# A nanobody against a fibronectin type III domain-containing protein

A tyrosine on one strand of the target, with a lysine and a glutamate next in sequence, was the landmark of this binding site. The target was a fibronectin type III domain-containing protein from Tenacibaculum ovolyticum, and the binder a 119-residue nanobody. All structures and outcomes here were predicted computationally, and none was tested in the laboratory.

Target sequence: MKKIFYLFIFILSISCSNNSEELTDPKDNGGDSVIITDNSSGSTTCHKPHNLEVQNPTTNSTTCTWGDNNNSQLFNIEYGIRGFTLGNGTRVSAGSRYKEITGLNNSTEYDFYVRANCGGDLYSEWQGPHSFVTN

Starting nanobody: QVKLQESGGGLVQPGGSLRLSCASSVPISSLYGMGWYRQAPGKQRELVAGIFSNGGTFYADSVKGRFTISRDDAKNTVFLQMNSLTTEDTAVYYCNADKSTEEGDVGYWGQGTQVTVSS

Co-folded model of the target and the binder:
């Protein structure tokens, strides 16, 4: 089996909480690490997406995009009218770091959330809400 | 299974241009979308540009106006034209494809092609 994704150094600073490793620190190494999956070294860390944005809104659609630090092949997106409670929106999936959301009402504010699937039943926490408005 | 093969990377001076290609083993019209991502040393992989099967495109802010994504369905190939390159564009560029299934979407990656912008 090939190798680990060597994020170079220092990725392993774990820190659940404390001490100087609180994640509010400089995150150049993002702390996000990598899921190490050689035959046995699986990681249980699944980092939530980042840099949620929207592009190209129309009267009934938009394109959501985000970043991912896990090399995930699957994401869940949930969206709804601005202010909706997570769990009560419309859920769709994506195989990359973008999704076109269609069927929207015009001139309407929406929120979306995204989470990564890091393999099997391992999901990150949801990132969001990120608000947008259709034309 | 979708297999993707990138090509067109190389060394170029600042201000120069390169065109990347990504050939797909399946008809690209059958995919939800395809895109280009890049990963610079010490950084995480980030979106560069994407194109849906219907032809709609989207771009990261850092490349808008300089990069253009396009597709040629007859050649099962997606292209990234990169103009006005700077050293901050140095990275491995990966092609990605998103195939929709009834159980959800599945992403596939190519092996990457190196782009180096150096004066």

Numbering is sequential along each chain, not by an antibody scheme. Each round's edits were made to the nanobody, starting from the best design so far and judged against it.

## Round 1

With p.Gly33Lys + p.Phe52Leu + p.Phe58Tyr + p.Asn96Thr, predicted affinity decreased sharply. No reliable pose emerged, and the starting design was kept. Both CDR2 phenylalanines had rested against target Thr63 and Tyr98, Gly33 had grazed that tyrosine, and Asn96 had hydrogen-bonded to target Ser96. No single edit could be blamed.

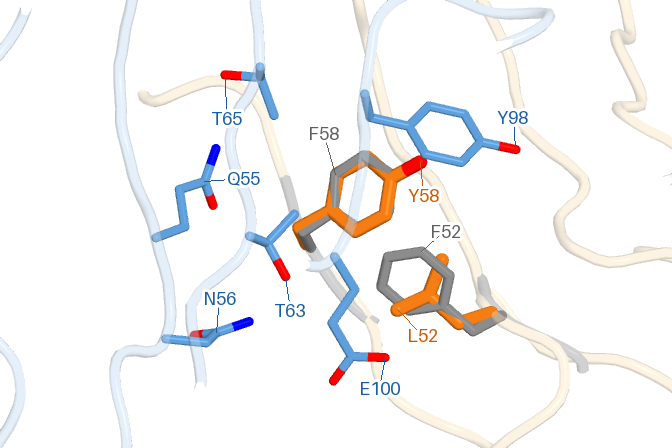
Edits p.Phe58Tyr + p.Phe52Leu on the earlier pose near target Thr63, Thr65 and Tyr98, with old side chains gray, new ones orange and target residues blue. In every panel, a dashed line is a polar contact in that particular model; the text goes by what most predictions agree on, which may be fewer bonds.

## Round 2

The combination p.Phe52Pro + p.Asn54Ser + p.Lys99Tyr + p.Glu103Arg gave a large predicted gain and became the best design so far. In CDR2, Pro52 kept contact with target Tyr98 while giving up Thr63 and Glu100. Ser54 hydrogen-bonded to target Glu100, which the asparagine had only brushed.

In CDR3, Tyr99 made no lasting contact and Arg103 only glancing ones. Elsewhere, binder Gly56 gained a backbone hydrogen bond to target Asn56, and binder Tyr32 lost its hold on target Lys99 and Glu100. A better-seated CDR2 may explain the gain, though no edit was isolated.

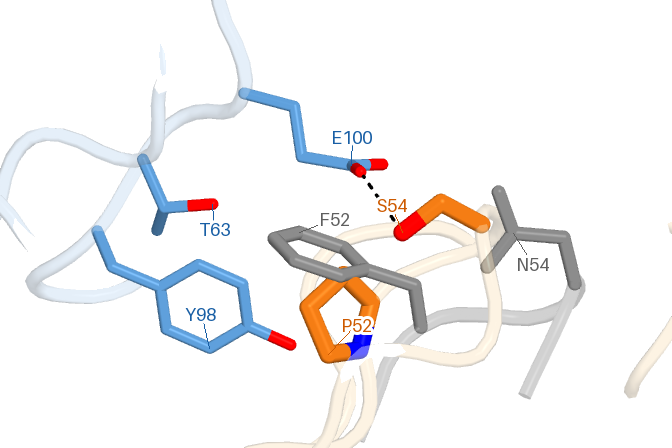
Edits p.Phe52Pro + p.Asn54Ser with target Thr63, Tyr98 and Glu100.

## Round 3

The modelled interface improved with p.Gly56Ser, which was carried forward. This CDR2 position made the same backbone hydrogen bond to target Asn56 before and after, so the contacts did not explain the gain. Serine is less flexible than glycine and may have steadied the loop.

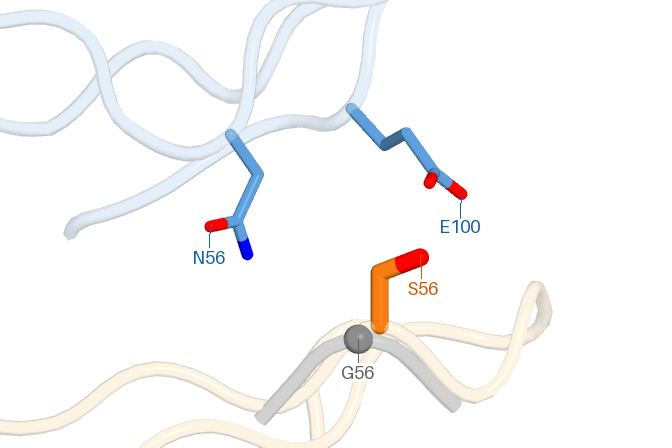
Edit p.Gly56Ser with target Asn56 and Glu100.

## Round 4

Together, p.Pro52His + p.Arg103Leu + p.Asp105Asn + p.Gly107Tyr were predicted to destabilize the complex severely and were dropped. The variant could not be placed with confidence. In CDR3, Asp105 had formed a salt bridge with target Lys99, which neutral asparagine cannot do, and Gly107 had bonded to target Gln73 through its backbone. Either change could have mattered, as could replacing Pro52 beside target Tyr98.

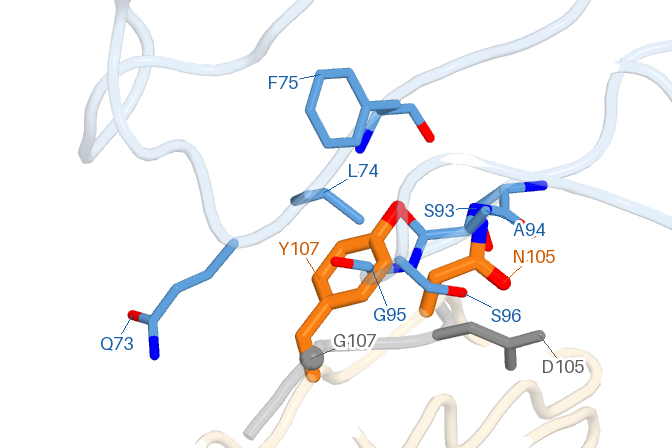
Edits p.Asp105Asn + p.Gly107Tyr on the earlier pose near target Gln73, Ser93 and Gly95.

## Round 5

The set p.Gly50Phe + p.Ser54Asn + p.Thr57Val + p.Gly107Leu brought a large predicted loss and was discarded. Again the pose was uncertain. Bulky side chains replaced glycines next to target Tyr98 and Gln73, so crowding was plausible. The edits also touched the residues that had bonded to target Glu100 (Ser54) and Asn56 (Thr57).

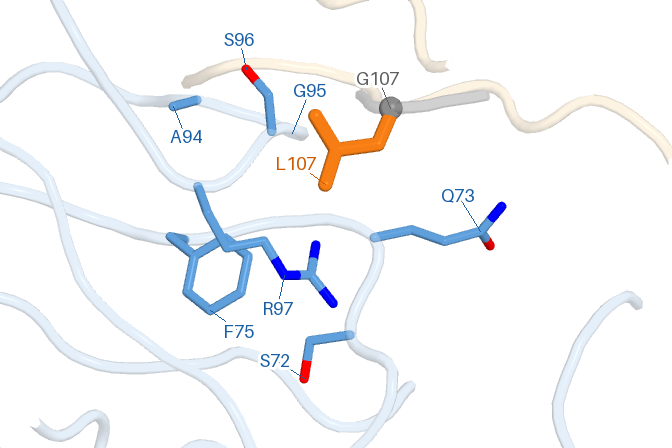
Edit p.Gly107Leu on the earlier pose near target Gln73, Gly95 and Ser96.

## Round 6

Predicted affinity increased with p.Tyr32Glu, making this the best design so far. The CDR1 tyrosine had no stable contact by this stage, whereas the glutamate formed a salt bridge with target Lys99. Charge pairing was the likely benefit. Hydrogen bonding to target Ser96 also passed from binder Asp98 to binder Asn96.

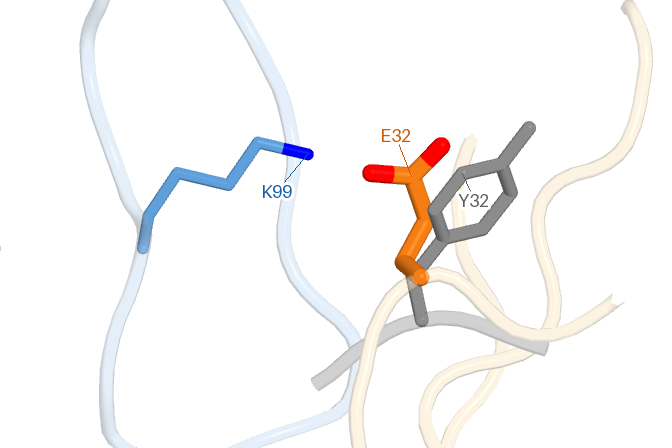
Edit p.Tyr32Glu with target Lys99.

## Round 7

The edit p.Asp105Trp was predicted to destabilize the complex and was not kept. The aspartate had hydrogen-bonded to target Ser93, lain against Ala94 and paired with Lys99. Tryptophan only skimmed these residues, suggesting that a large ring was a poor substitute for those polar contacts.

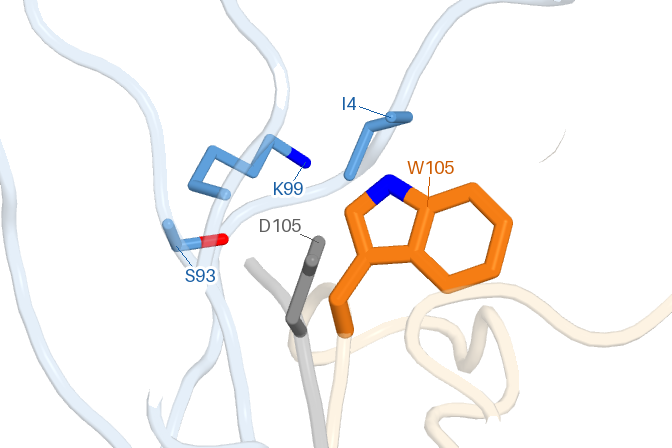
Edit p.Asp105Trp with target Ser93 and Lys99, the old binder overlaid on the new pose.

## Round 8

After p.Gly107Ala, the modelled interface deteriorated greatly, so glycine stayed. Alanine touched target Gly95, but the backbone hydrogen bonds to target Gln73 disappeared. Even a methyl group seemed to prevent the close approach they needed, consistent with the earlier tyrosine and leucine variants.

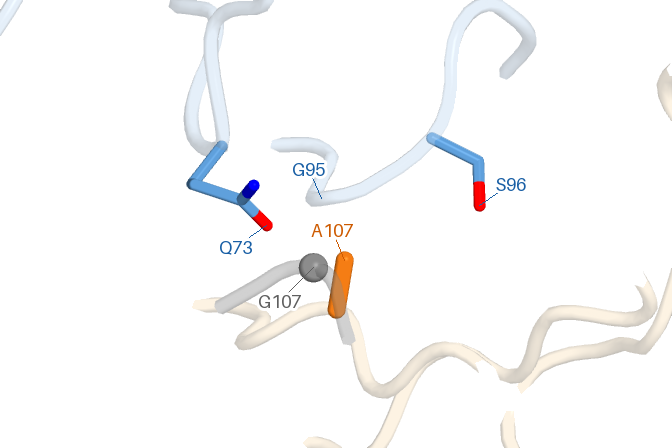
Edit p.Gly107Ala with target Gln73, Gly95 and Ser96.

## Round 9

Combining p.Pro52Phe + p.Ser56Gly + p.Asp98Glu + p.Arg103Asp led to a predicted loss, and the variant was set aside. Phe52 covered more of the target strands than proline had, and Glu98 in CDR3 reached target Ser96 and Tyr98. However, Gly56 made no bond to target Asn56, and binder Met34 lost its backbone bond to target Tyr98. Position 103 remained out of contact. Broader side-chain contact apparently did not make up for what was lost.

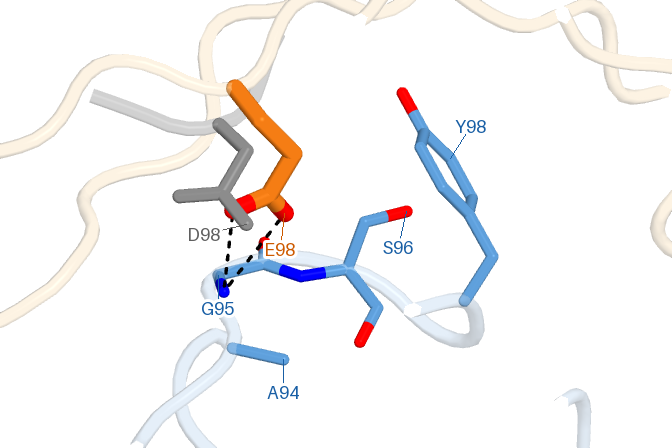
Edit p.Asp98Glu with target Ala94, Gly95, Ser96 and Tyr98.

## Round 10

With p.Ser53Lys + p.Asp98Ala + p.Tyr99Lys + p.Arg103Glu, predicted affinity was essentially unchanged, and the best design so far stood. Binder positions 53, 99 and 103 had little or no contact either way. Ala98 still lay against target Gly95 but lacked the aspartate's hydrogen bond to it, while binder Gly107 gained a backbone bond there. The carboxylate at 98 thus seemed dispensable in this combination.

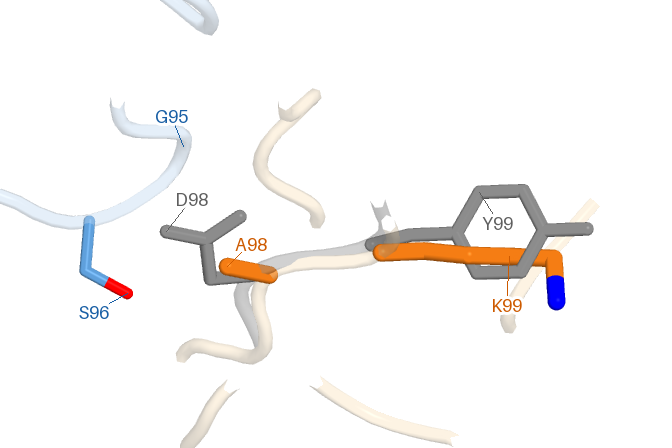
Edits p.Asp98Ala + p.Tyr99Lys with target Gly95 and Ser96, the old binder overlaid on the new pose.

## Round 11

The edit p.Thr57Ser left the modelled interface about as it was and was not adopted. Both residues bonded to target Asn56 through the CDR2 backbone, which probably made threonine's methyl group unimportant.

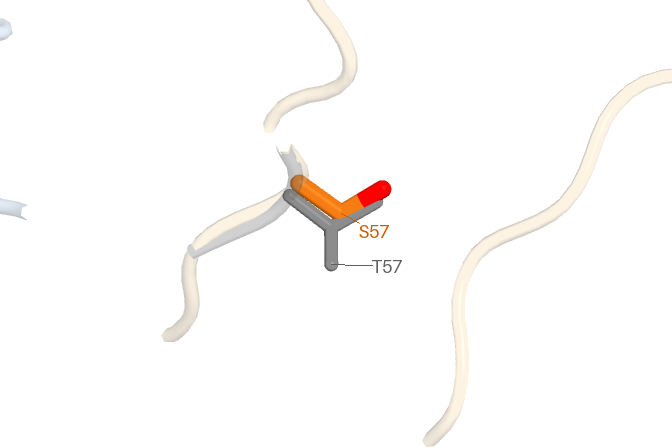
Edit p.Thr57Ser, with no target residue near enough to draw.

## Round 12

For p.Glu32Arg + p.Ser56Asn + p.Asn96Leu + p.Asp105Asn, the predicted loss was large, and none was retained. The pose shifted and both salt bridges to target Lys99 vanished, with Arg32 placing a positive charge beside it. Leu96 touched target Ser96 without asparagine's hydrogen bonds, and binder position 56 traded target Asn56 for Glu100. Repulsion probably contributed, though its share could not be separated.

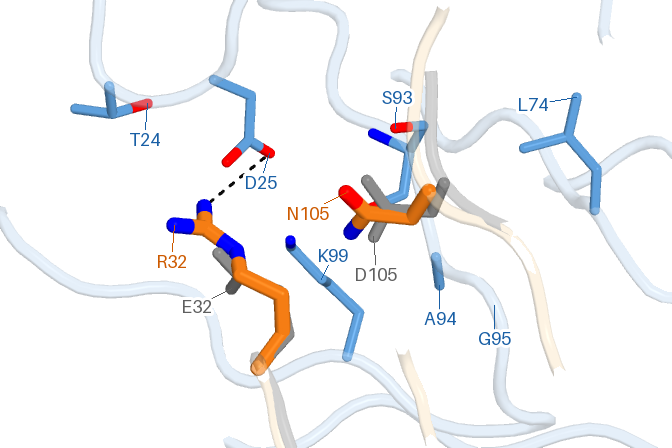
Edits p.Asp105Asn + p.Glu32Arg with target Ser93, Ala94 and Lys99, the old binder overlaid on the new pose.

## Round 13

Predicted affinity decreased steeply with p.Ser54Glu, and serine was retained. Its hydroxyl had hydrogen-bonded to target Glu100, which the glutamate scarcely reached. Swapping a small hydrogen-bond donor for a longer side chain of the same charge as its partner likely accounted for the loss.

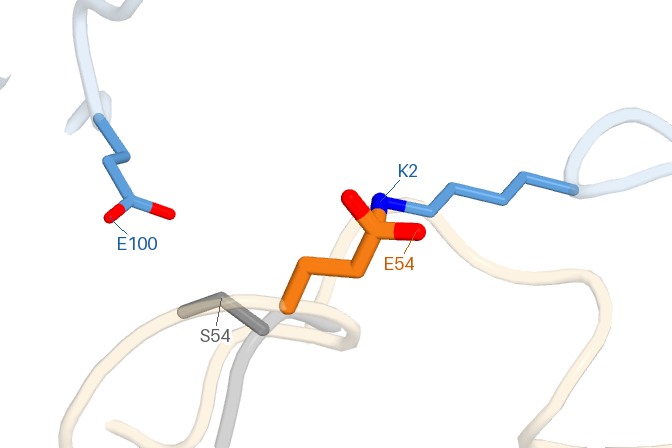
Edit p.Ser54Glu with target Lys2 and Glu100, the old binder overlaid on the new pose.

## Round 14

The edit p.Gly107Pro was predicted to destabilize the complex strongly and was rejected. Proline pressed against target Gln73, Leu74 and Gly95, but the backbone bonds to Gln73 were gone. Proline has no amide hydrogen to donate and, like every replacement tried here, added bulk where there seemed to be little room.

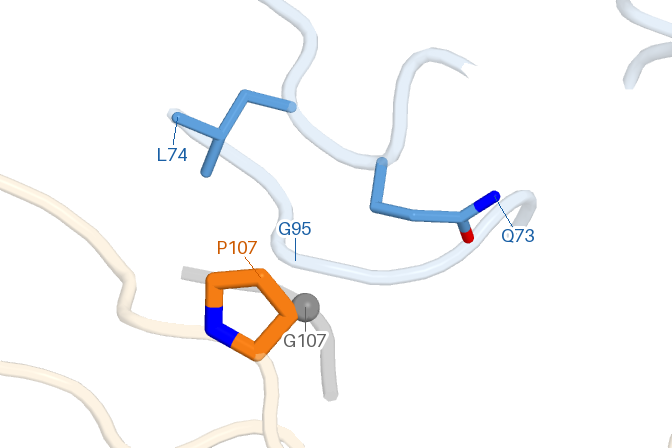
Edit p.Gly107Pro with target Gln73, Leu74 and Gly95.

## Round 15

With p.Asp98Leu, the modelled interface deteriorated drastically, and the edit was dropped. No dependable pose was found. Aspartate had sat against target Ala94 and Gly95, bonding to the latter's backbone. Since alanine had been tolerated in round 10, a branched, nonpolar group against polar backbone was a likelier problem than the missing charge.

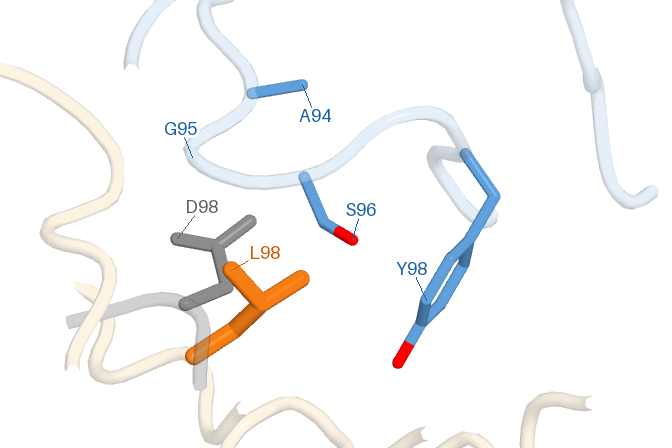
Edit p.Asp98Leu with target Ala94, Gly95, Ser96 and Tyr98.

## Round 16

A large predicted loss followed p.Asp105Val, so aspartate remained. Valine kept the backbone bond to target Ser93 and the contact with Ala94, but lost the side-chain bond to Ser93 and the salt bridge to Lys99. As with tryptophan, the missing polar contacts probably mattered, although they did not explain why valine fared worse.

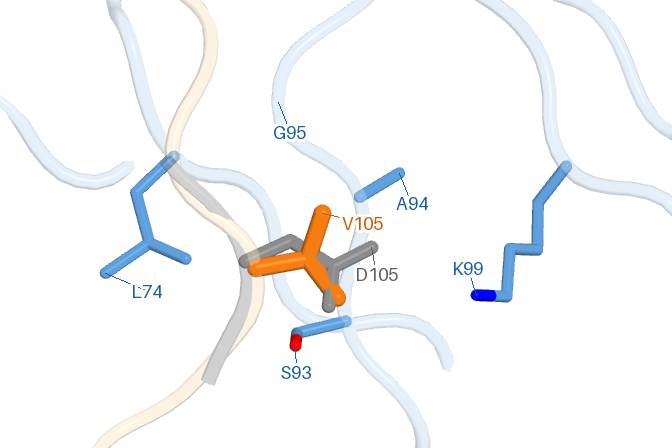
Edit p.Asp105Val with target Ser93, Ala94 and Lys99.

## Round 17

Under p.Ile51Val + p.Pro52Asn + p.Ser54Thr + p.Asp105Glu, predicted affinity decreased greatly, and the variant was discarded. Glu105 preserved the salt bridge to target Lys99 but not the side-chain bond to Ser93. In CDR2, Val51 still only grazed target Tyr98, while Asn52 left that ring and took over the bond to target Glu100 from position 54. Binder Phe58 lost target Gln55 and Thr65. Keeping the charge at 105 was not enough amid these changes.

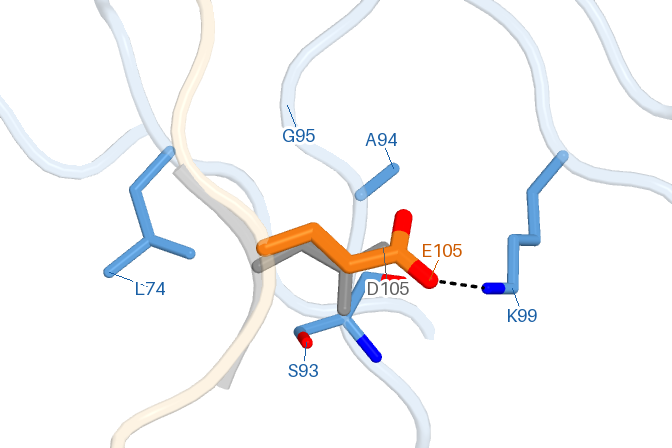
Edit p.Asp105Glu with target Ser93, Ala94 and Lys99.

## The final design

The best design overall came from round 6 and carried p.Tyr32Glu + p.Phe52Pro + p.Asn54Ser + p.Gly56Ser + p.Lys99Tyr + p.Glu103Arg. It had a confidently modelled interface and showed a large predicted gain over the start.

Final sequence: QVKLQESGGGLVQPGGSLRLSCASSVPISSLEGMGWYRQAPGKQRELVAGIPSSGSTFYADSVKGRFTISRDDAKNTVFLQMNSLTTEDTAVYYCNADYSTERGDVGYWGQGTQVTVSS

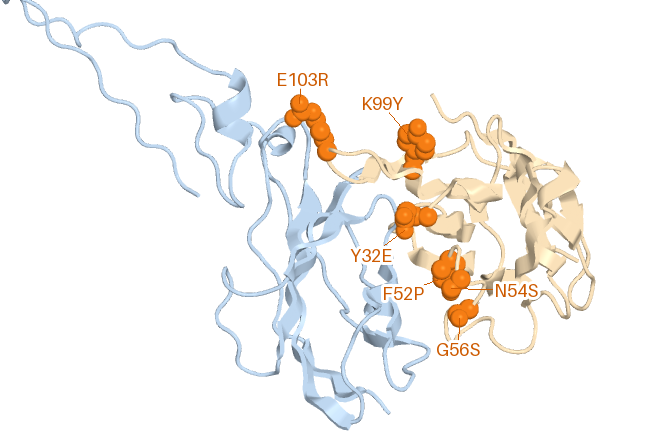
The final complex, with the target pale blue, the binder pale orange and side chains that differ from the start as orange spheres.

## What this target wants from a binder

The predictions favored acidic side chains around target Lys99, supplied by binder Glu32 and Asp105, with the aspartate also bonding to target Ser93. They favored glycine at 107 for backbone pairing with target Gln73, a small hydrogen-bond donor at 54 facing target Glu100, and serine over glycine at 56.

Target Tyr98 was surrounded by binder Leu47, Pro52 and Phe58 and bonded to the backbone of Met34. Binder Asn96 and Asp98 met the target loop at Gly95, and framework Tyr37 held target Arg97, though these contacts were less well tested. Binder positions 53, 99 and 103 appeared tolerant, and 57 accepted serine or threonine.

The predictions disfavored every side chain tried at 107, hydrophobic residues at 105, leucine at 98, glutamate at 54 and, less certainly, a positive charge at 32.